The target is a DUF3293 domain-containing protein from an Actinomycetes bacterium, and the sequence used here may be one domain of it.

Target sequence: MQPEEISAELLAMYGETVVEIFLDGETLSYQELHAIWKCDFYMITAANPYSQLLTDEENKARNQSLHVELSNISELILPAIGRDQSSDWSEHGWVLPSRDPSPLIDLARKFQQNAIFKFSEGGKQVISCL

The binder is a nanobody of 125 residues, with this starting sequence: QVQLQESGGGLVQAGGSLRLSCAASGHTKSIVYVGWFRQAPGKEREFVGAISMPFGYTSYADSVKDRFTISRDNAKNTVYLEMNNLKPEDTAVYYCAAVRSSTADVRDPNDFEYWGQGTQVTVSS

The predicted pose of the binder on its target:
Amino acid sequence: MQPEEISAELLAMYGETVVEIFLDGETLSYQELHAIWKCDFYMITAANPYSQLLTDEENKARNQSLHVELSNISELILPAIGRDQSSDWSEHGWVLPSRDPSPLIDLARKFQQNAIFKFSEGGKQVISCL
Amino acid sequence: QVQLQESGGGLVQAGGSLRLSCAASGHTKSIVYVGWFRQAPGKEREFVGAISMPFGYTSYADSVKDRFTISRDNAKNTVYLEMNNLKPEDTAVYYCAAVRSSTADVRDPNDFEYWGQGTQVTVSS
């Protein structure tokens, strides 16, 4: 069931999420990756569709399916994790460059996701897919 | 270092509603999941539902889906189980449980570290 909007609480938690990006055995912040790529990029996940808590195995399978779809959009896709600052909570996803979020928003909707993250020179931005 | 206390159980007629509370104390900020489990006499403890504490994401057993709702109030360190349209087969002792590991399988009671004492819910026909 698709929610009508992202709650203010969930938007705040998305805003506070720490993102770790994995490149060539190194863990990068989005600022560090931006210094390398020098372009806008996005984080997208297939995990926990519409805030339904799934198992790690179910989320892994969903993220592999998303990866296949993303491969039609970009040759450059990096694994990433969104983490809570206070607990061990984490959610796996993918980071990829793009000039246009529209195909990514379409895929996020296909995988029943509330939002994607955009990373630009101005920082991290939460983009609703609802 | 986490203690859990359930409350709100009791006797209710079929079709009725109850709200259970799970109050957490101690080192609560590291809790990732809170789960609700139930155990009827002579049966094993069964999964009812769970919530992720940071994001409020929920999961439910098929048998209670659309009748039960889990929510949390992080300011009060309390998780709620709202049970609607109760049936005699919902009769059980209800337990809340907590775990700090994000890799825990919330459906498996053996993955949970901390447990409450349980509260009885009895649904009469």

Both chains are numbered sequentially, so binder positions follow no antibody numbering scheme. The site on the target comprises a helical stretch (Glu9, Leu10, Met13, Tyr14), a loop running from Asn48 to Leu53, and another from Asp84 to Trp89, with Glu91 on a nearby strand. All structures here are models, and every statement about binding is a prediction drawn from a computed interface rather than a measurement.

At the start, the binder's Val32 and Tyr33 in CDR1, Ser52, Pro54, Phe55 and Tyr57 in CDR2, and Ser102 in CDR3 gather around the target's Trp89. Binder Thr58 pairs backbone to backbone with target Ser51 and Leu53, and framework Arg72 forms a salt bridge with target Glu9. Each design edits the parent, meaning the best design so far.

The first design puts threonine in place of Tyr33 and glycine in place of Ser59, in CDR2. It is predicted to bind more weakly. The tyrosine ring lies against the target's Leu53 and Trp89, and the serine against Leu53, whereas the smaller replacements only graze Leu53. Binder Ser102 also loses its backbone hydrogen bond and packing with target Asp88. Less coverage of the nonpolar surface is a likely cause, though the edits cannot be judged separately. The starting design remains the parent.

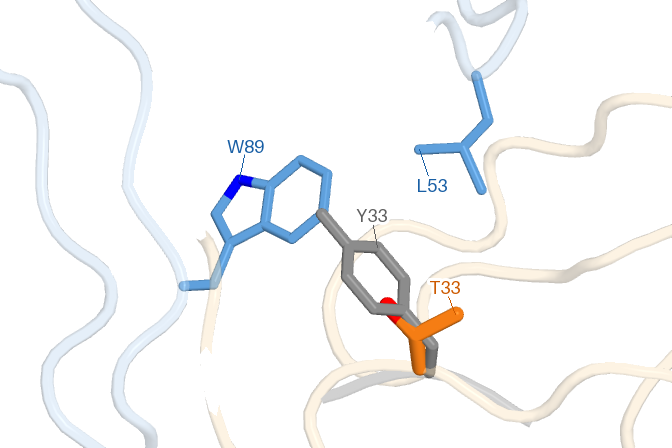
Threonine in place of Tyr33 near target Leu53 and Trp89, with the old side chain gray, the new one orange and target residues blue. These views use one predicted model apiece and draw its polar contacts as dashes; the description keeps to bonds found in a majority of the models.

Phenylalanine in place of both Ile51 in CDR2 and Ser101 in CDR3 is predicted to impair binding severely. Position 51 has no steady target contact with either side chain, and position 101 only brushes the target's Asp88. Binder Phe55 loses touch with target Leu10, but the contacts do little to explain so large a drop. Neither edit is kept.

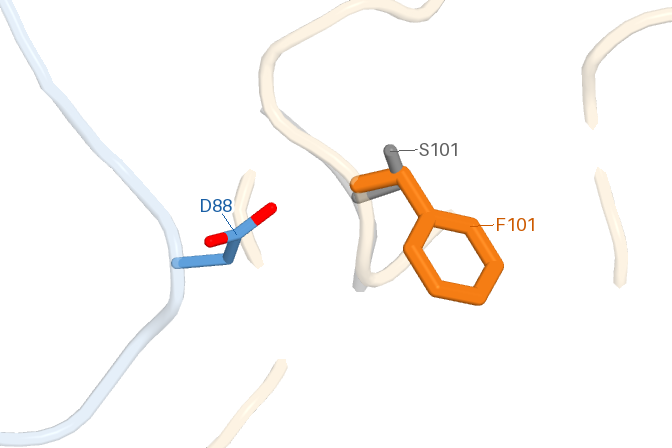
Phenylalanine in place of Ser101, with target Asp88.

With methionine in place of Phe55 and threonine in place of Ser59, the design scores above the parent. Methionine keeps the phenylalanine's contacts with the target's Met13, Tyr14 and Trp89 but gives up Leu10, while threonine rests on Leu53 as serine does. Binder Tyr57 loses its hydrogen bond to target Tyr14. A flexible nonpolar chain may settle better between helix and loop, or threonine's extra methyl may suit the leucine. Both edits are carried forward, and they share the credit.

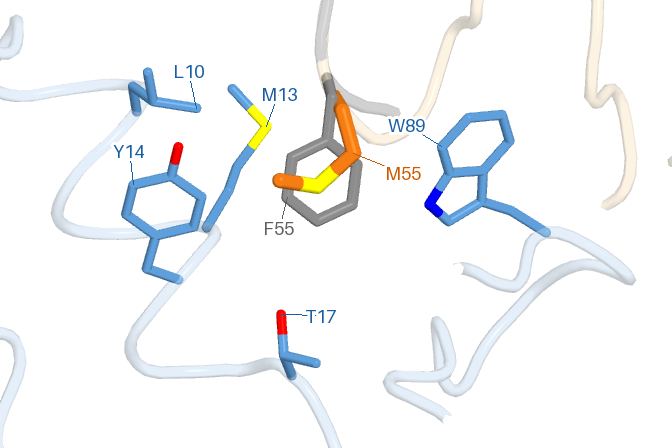
Methionine in place of Phe55, with target Leu10, Met13, Tyr14, Thr17 and Trp89.

Asparagine in place of Ser30, in CDR1, leaves predicted binding about the same. Both small polar side chains merely skim the target's Ser86 and Ser87, so there seems little to gain or lose in the exchange. The parent keeps its serine.

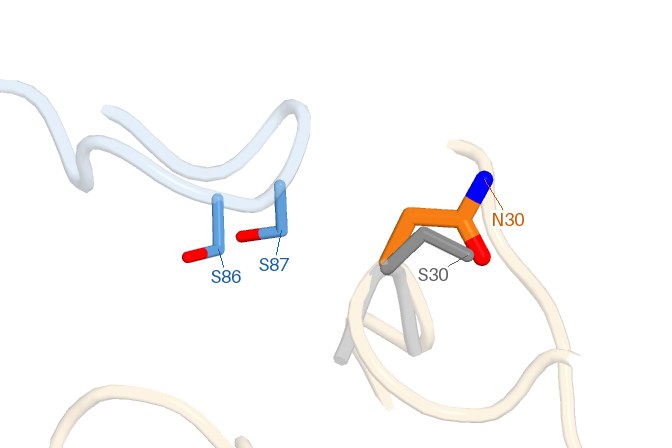
Asparagine in place of Ser30, with target Ser86 and Ser87.

Glycine in place of Ser102 is predicted to improve binding. The serine packs against the target's Asp88 and hydrogen-bonds to it through both side chain and backbone, while glycine retains only the backbone bond. The contacts alone do not explain the gain. Glycine may let CDR3 take a more comfortable shape, and a hydroxyl's bonds can be worth little when they replace bonds to water. This design becomes the parent.

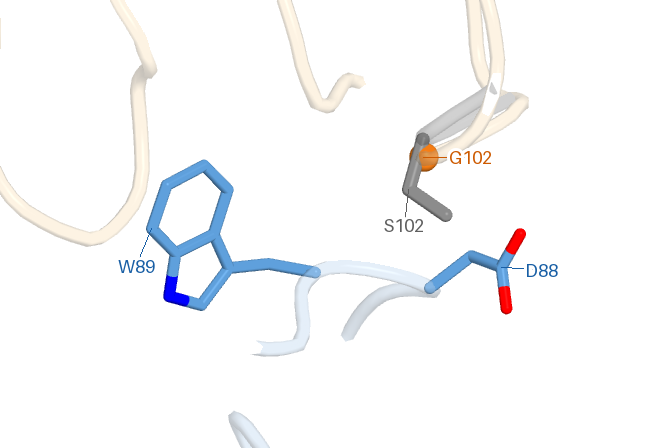
Glycine in place of Ser102, with target Asp88 and Trp89.

The next design has aspartate in place of Ser30 and phenylalanine in place of Ser52. It is expected to be a much weaker binder, and modelling finds no reliable complex. In the parent, Ser52 sits against the target's Trp89, where a large ring may not fit. Aspartate also brings negative charge toward an acidic target loop. Either edit could be responsible, and both are dropped.

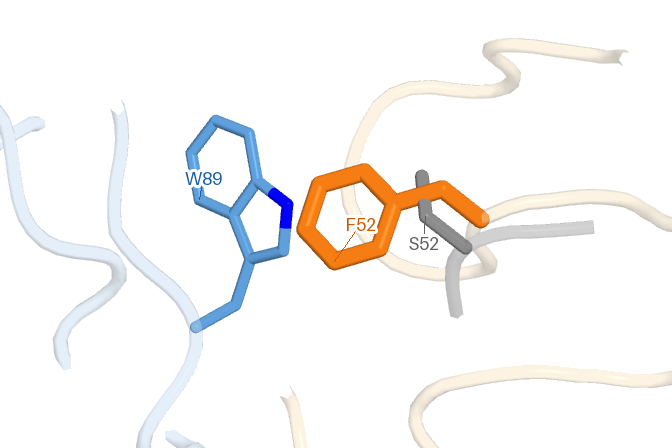
Phenylalanine in place of Ser52, with target Trp89.

A design with proline in place of Gly102 scores far below the parent. Proline touches the target's Asp88, but the backbone hydrogen bond disappears, as does binder Val32's contact with that residue. Proline has no amide hydrogen to donate and restricts the backbone, either of which could unsettle this part of CDR3. Glycine stays.

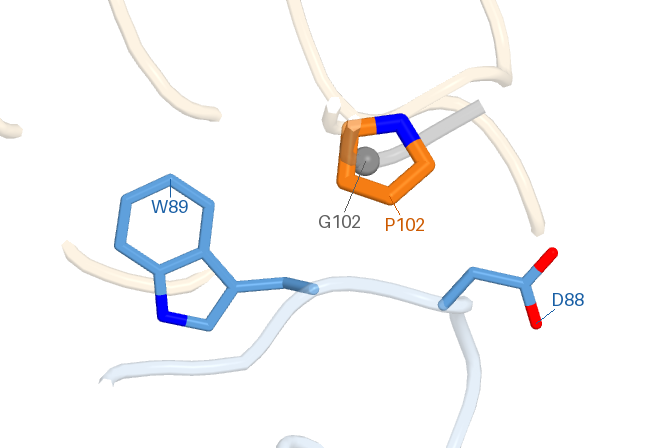
Proline in place of Gly102, with target Asp88 and Trp89.

With valine in place of Ser52, the nanobody is predicted to bind more tightly. Serine contacts only the target's Trp89, whereas valine reaches Leu53 as well, so a compact nonpolar side chain probably fills the space between them better. Elsewhere, the binder's framework Asn74 gains a hydrogen bond to target Glu9, and binder Tyr57 comes away from Leu53. Valine joins the earlier accepted edits in the new parent.

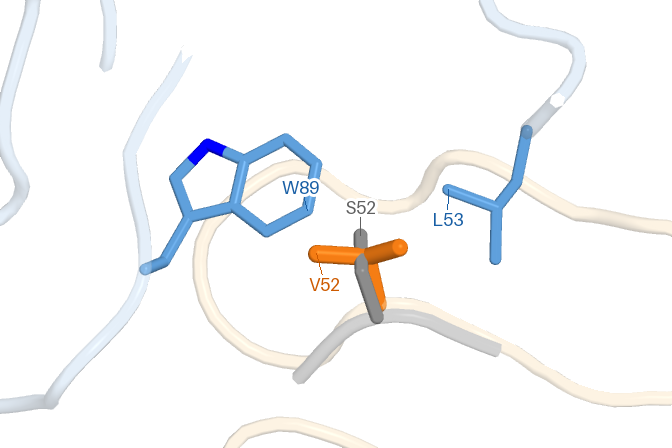
Valine in place of Ser52, with target Leu53 and Trp89.

Aspartate in place of Val52 is predicted to impair binding greatly, and no dependable binding arrangement emerges. Aspartate is close to valine in size, which points to chemistry as the cause. A carboxylate between the target's Leu53 and Trp89 would have to shed water without a charged partner to compensate. The parent retains valine.

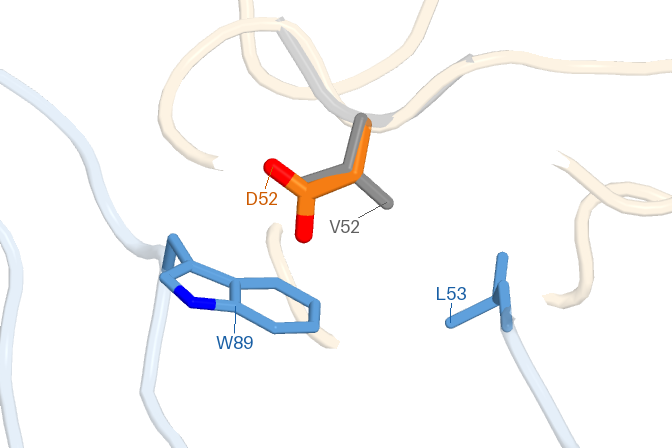
Aspartate in place of Val52, laid onto the parent's pose, with target Leu53 and Trp89.

Tryptophan in place of Thr59, together with arginine in place of Gly102, scores far below the parent. The model cannot place this binder with confidence. In the parent, Thr59 rests on the target's Leu53 and Gly102 bonds to Asp88 through its backbone. Arginine might seem a natural partner for that aspartate, but both edits add much bulk at close contacts, and either could crowd the interface. Neither is adopted.

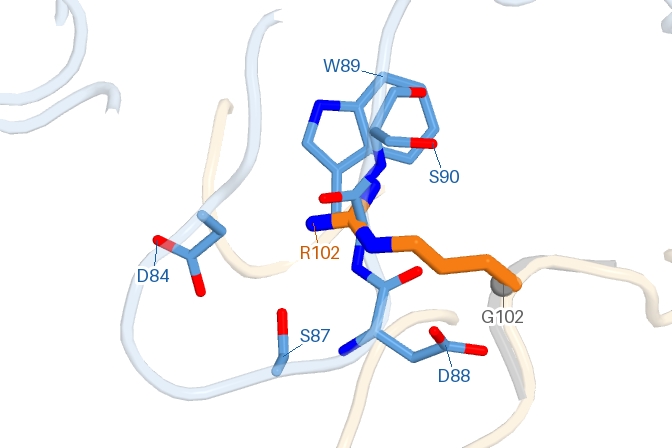
Arginine in place of Gly102, laid onto the parent's pose, with target Asp84, Ser87, Asp88, Trp89 and Ser90.

Glutamine in place of Tyr33 is expected to make a far weaker binder, for which no convincing complex is found. The tyrosine offers a broad, flat face to the target's Leu53 and Trp89, and a flexible chain ending in a polar amide is probably a poor substitute. Because this edit stands alone, it shows the tyrosine's importance more directly than the first design does. Tyr33 is kept.

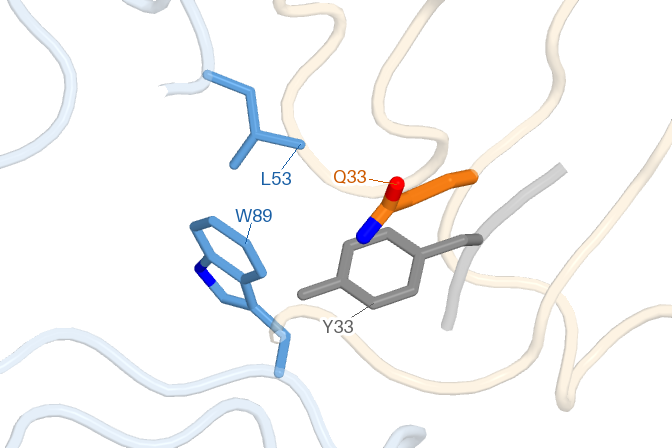
Glutamine in place of Tyr33, with target Leu53 and Trp89.

Asparagine in place of Tyr33 and leucine in place of Tyr57 likewise lead to much weaker predicted binding, again without a trustworthy model of the complex. The pair removes both tyrosine rings from the target's Trp89, and the parent's Tyr57 also lies against target Asn48 and Ser51. The loss of Tyr33 could be enough to account for the result, so leucine's own effect is unknown. The parent is unchanged.

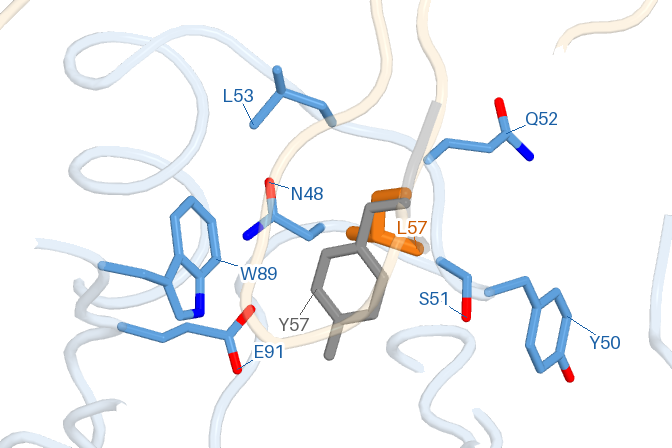
Leucine in place of Tyr57, laid onto the parent's pose, with target Asn48, Tyr50, Ser51, Gln52, Leu53, Trp89 and Glu91.

In CDR3, lysine in place of Arg100 and methionine in place of Gly102 score about level with the parent. Lysine, like arginine, makes only glancing contact with the target's Asp88. Methionine trades the backbone hydrogen bond for packing against target Asp88, Trp89 and Ser90. Binder Tyr57 regains target Leu53, and it both touches and hydrogen-bonds to Glu91. These gains may offset the lost bond, and a long side chain evidently can fit at position 102 in this pairing. With no net benefit, the parent stands.

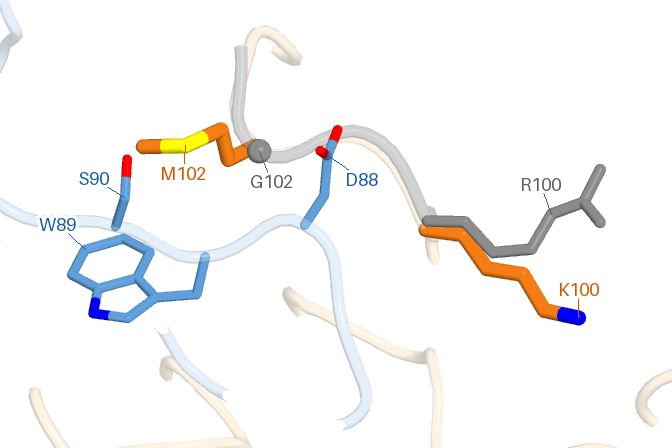
Methionine in place of Gly102 and lysine in place of Arg100, with target Asp88, Trp89 and Ser90.

Isoleucine in place of Met55 is predicted to weaken binding sharply. The methionine nestles against the target's Met13, Tyr14 and Trp89, but isoleucine finds no steady contact. The binder shifts on the target, and its Asn74 loses the hydrogen bond to target Glu9. Shape seems to matter as well as hydrophobicity: isoleucine branches beside the backbone and lacks the reach of methionine or phenylalanine. Methionine is retained.

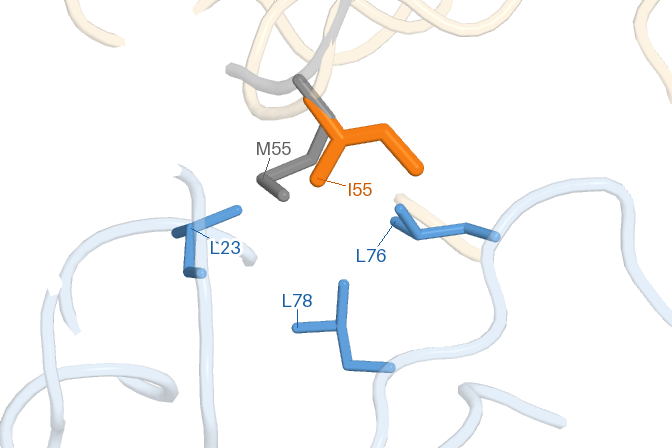
Isoleucine in place of Met55, with the parent laid onto the new pose and target Leu23, Leu76 and Leu78 drawn.

Another design carries glutamate in place of Pro54 and alanine in place of Val106, in CDR3. It scores far below the parent and yields no well-defined complex. The proline packs against the target's Asp84 and Trp89, so glutamate would set one negative charge beside another and remove a constraint on CDR2. Alanine would offer target Leu53 less surface than valine does. The two effects cannot be separated, and both edits are discarded.

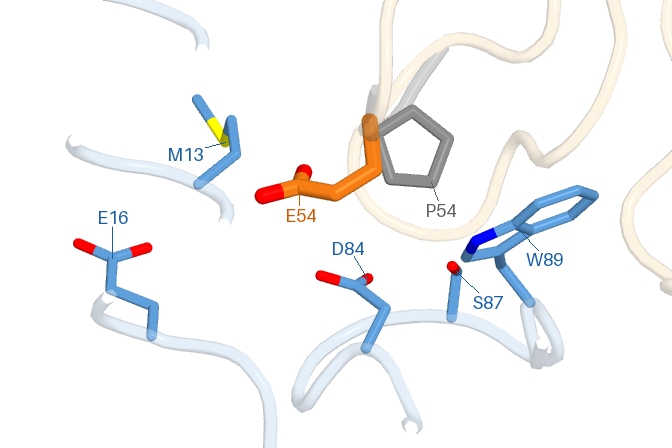
Glutamate in place of Pro54, laid onto the parent's pose, with target Met13, Glu16, Asp84, Ser87 and Trp89.

Valine in place of Ile31, in CDR1, makes little difference to predicted binding. Either residue scarcely reaches the target's Ser87, so the missing carbon probably contributes little to the interface. Isoleucine remains in the parent.

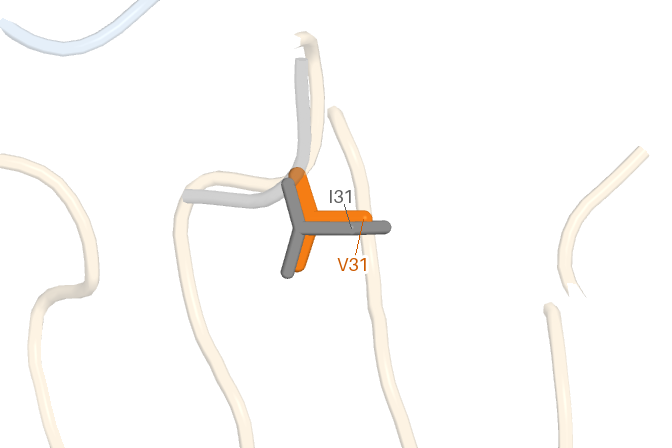
Valine in place of Ile31, with no target residue near enough to be drawn.

With alanine in place of Gly102, the design is predicted to bind more weakly. Alanine preserves the backbone hydrogen bond to the target's Asp88 and adds packing against Asp88 and Trp89. Binder Tyr57 gains contact with target Leu53 and Glu91, including a hydrogen bond to the latter, while binder Asn74 loses its bond to target Glu9. The contacts give no clear explanation, though the added methyl may nudge the binder into a less favorable seat. Glycine is kept.

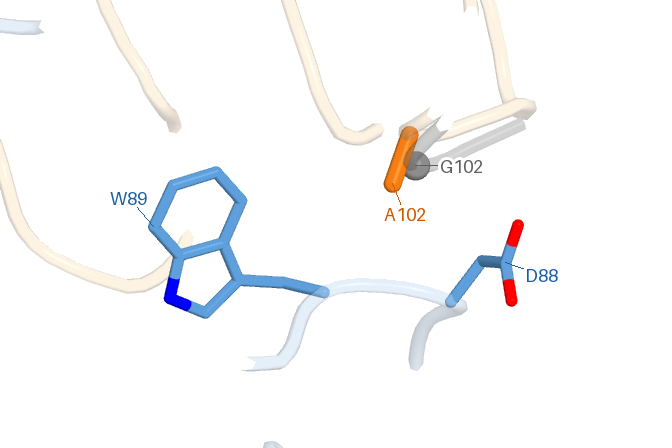
Alanine in place of Gly102, with target Asp88 and Trp89.

Aspartate in place of Ser101 leaves the predicted binding essentially unchanged. The serine only brushes the target's Asp88, and aspartate puts a like charge close to it. Water may screen the repulsion at this edge of the interface. The edit is not carried forward.

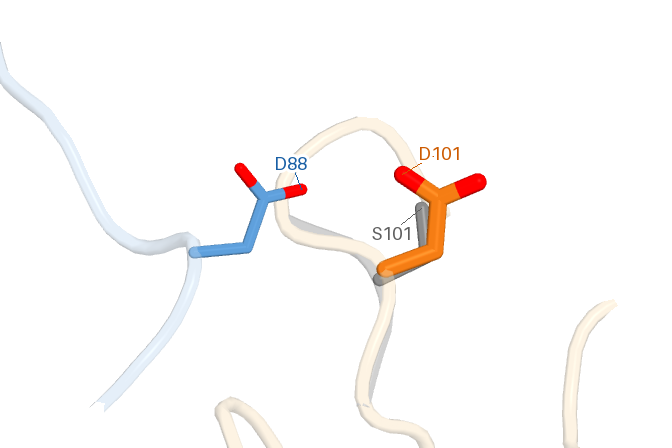
Aspartate in place of Ser101, with target Asp88.

The best design overall has valine in place of Ser52, methionine in place of Phe55, threonine in place of Ser59 and glycine in place of Ser102. It is predicted to bind far more tightly than the starting nanobody, and its interface is modelled with confidence.

Final sequence: QVQLQESGGGLVQAGGSLRLSCAASGHTKSIVYVGWFRQAPGKEREFVGAIVMPMGYTTYADSVKDRFTISRDNAKNTVYLEMNNLKPEDTAVYYCAAVRSGTADVRDPNDFEYWGQGTQVTVSS

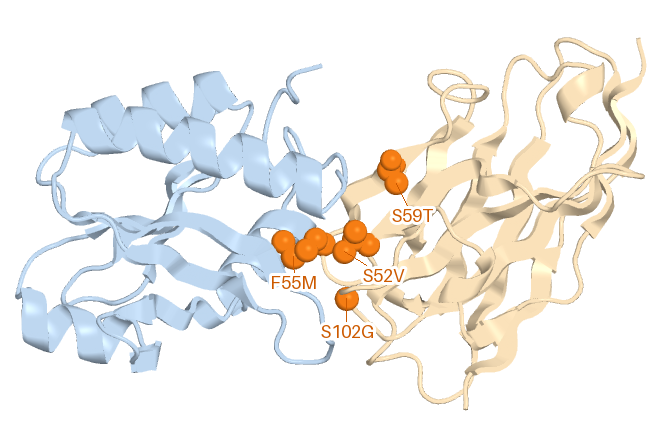
The final complex, with the target pale blue, the binder pale orange and the side chains that differ from the start as orange spheres.

For this target, the predictions favor close, largely nonpolar packing around Trp89 and Leu53. The binder supplies it with an aromatic Tyr33 and a compact Val52 that touch both, supported by Val32, Pro54 and Tyr57 on Trp89 and by Thr59 and Val106 on Leu53. Position 55 suits a nonpolar side chain with enough reach for target Met13 and Tyr14, such as methionine. Glycine is preferred at position 102, where the backbone bonds to target Asp88. The other polar anchors are binder Thr58's backbone pairing with target Ser51 and Leu53, and binder Arg72 and Asn74 on target Glu9, none of which is tested by a direct edit.

The predictions argue against a polar amide at binder position 33, a negative charge at 52, isoleucine at 55, and proline or alanine at 102. Bulky rings at 51, 52, 59 and 101 are suspect, though each appears only alongside another edit. Modest changes at peripheral positions 30, 31 and 101 offer little, and added contacts help only when the rest of the modelled interface accommodates them.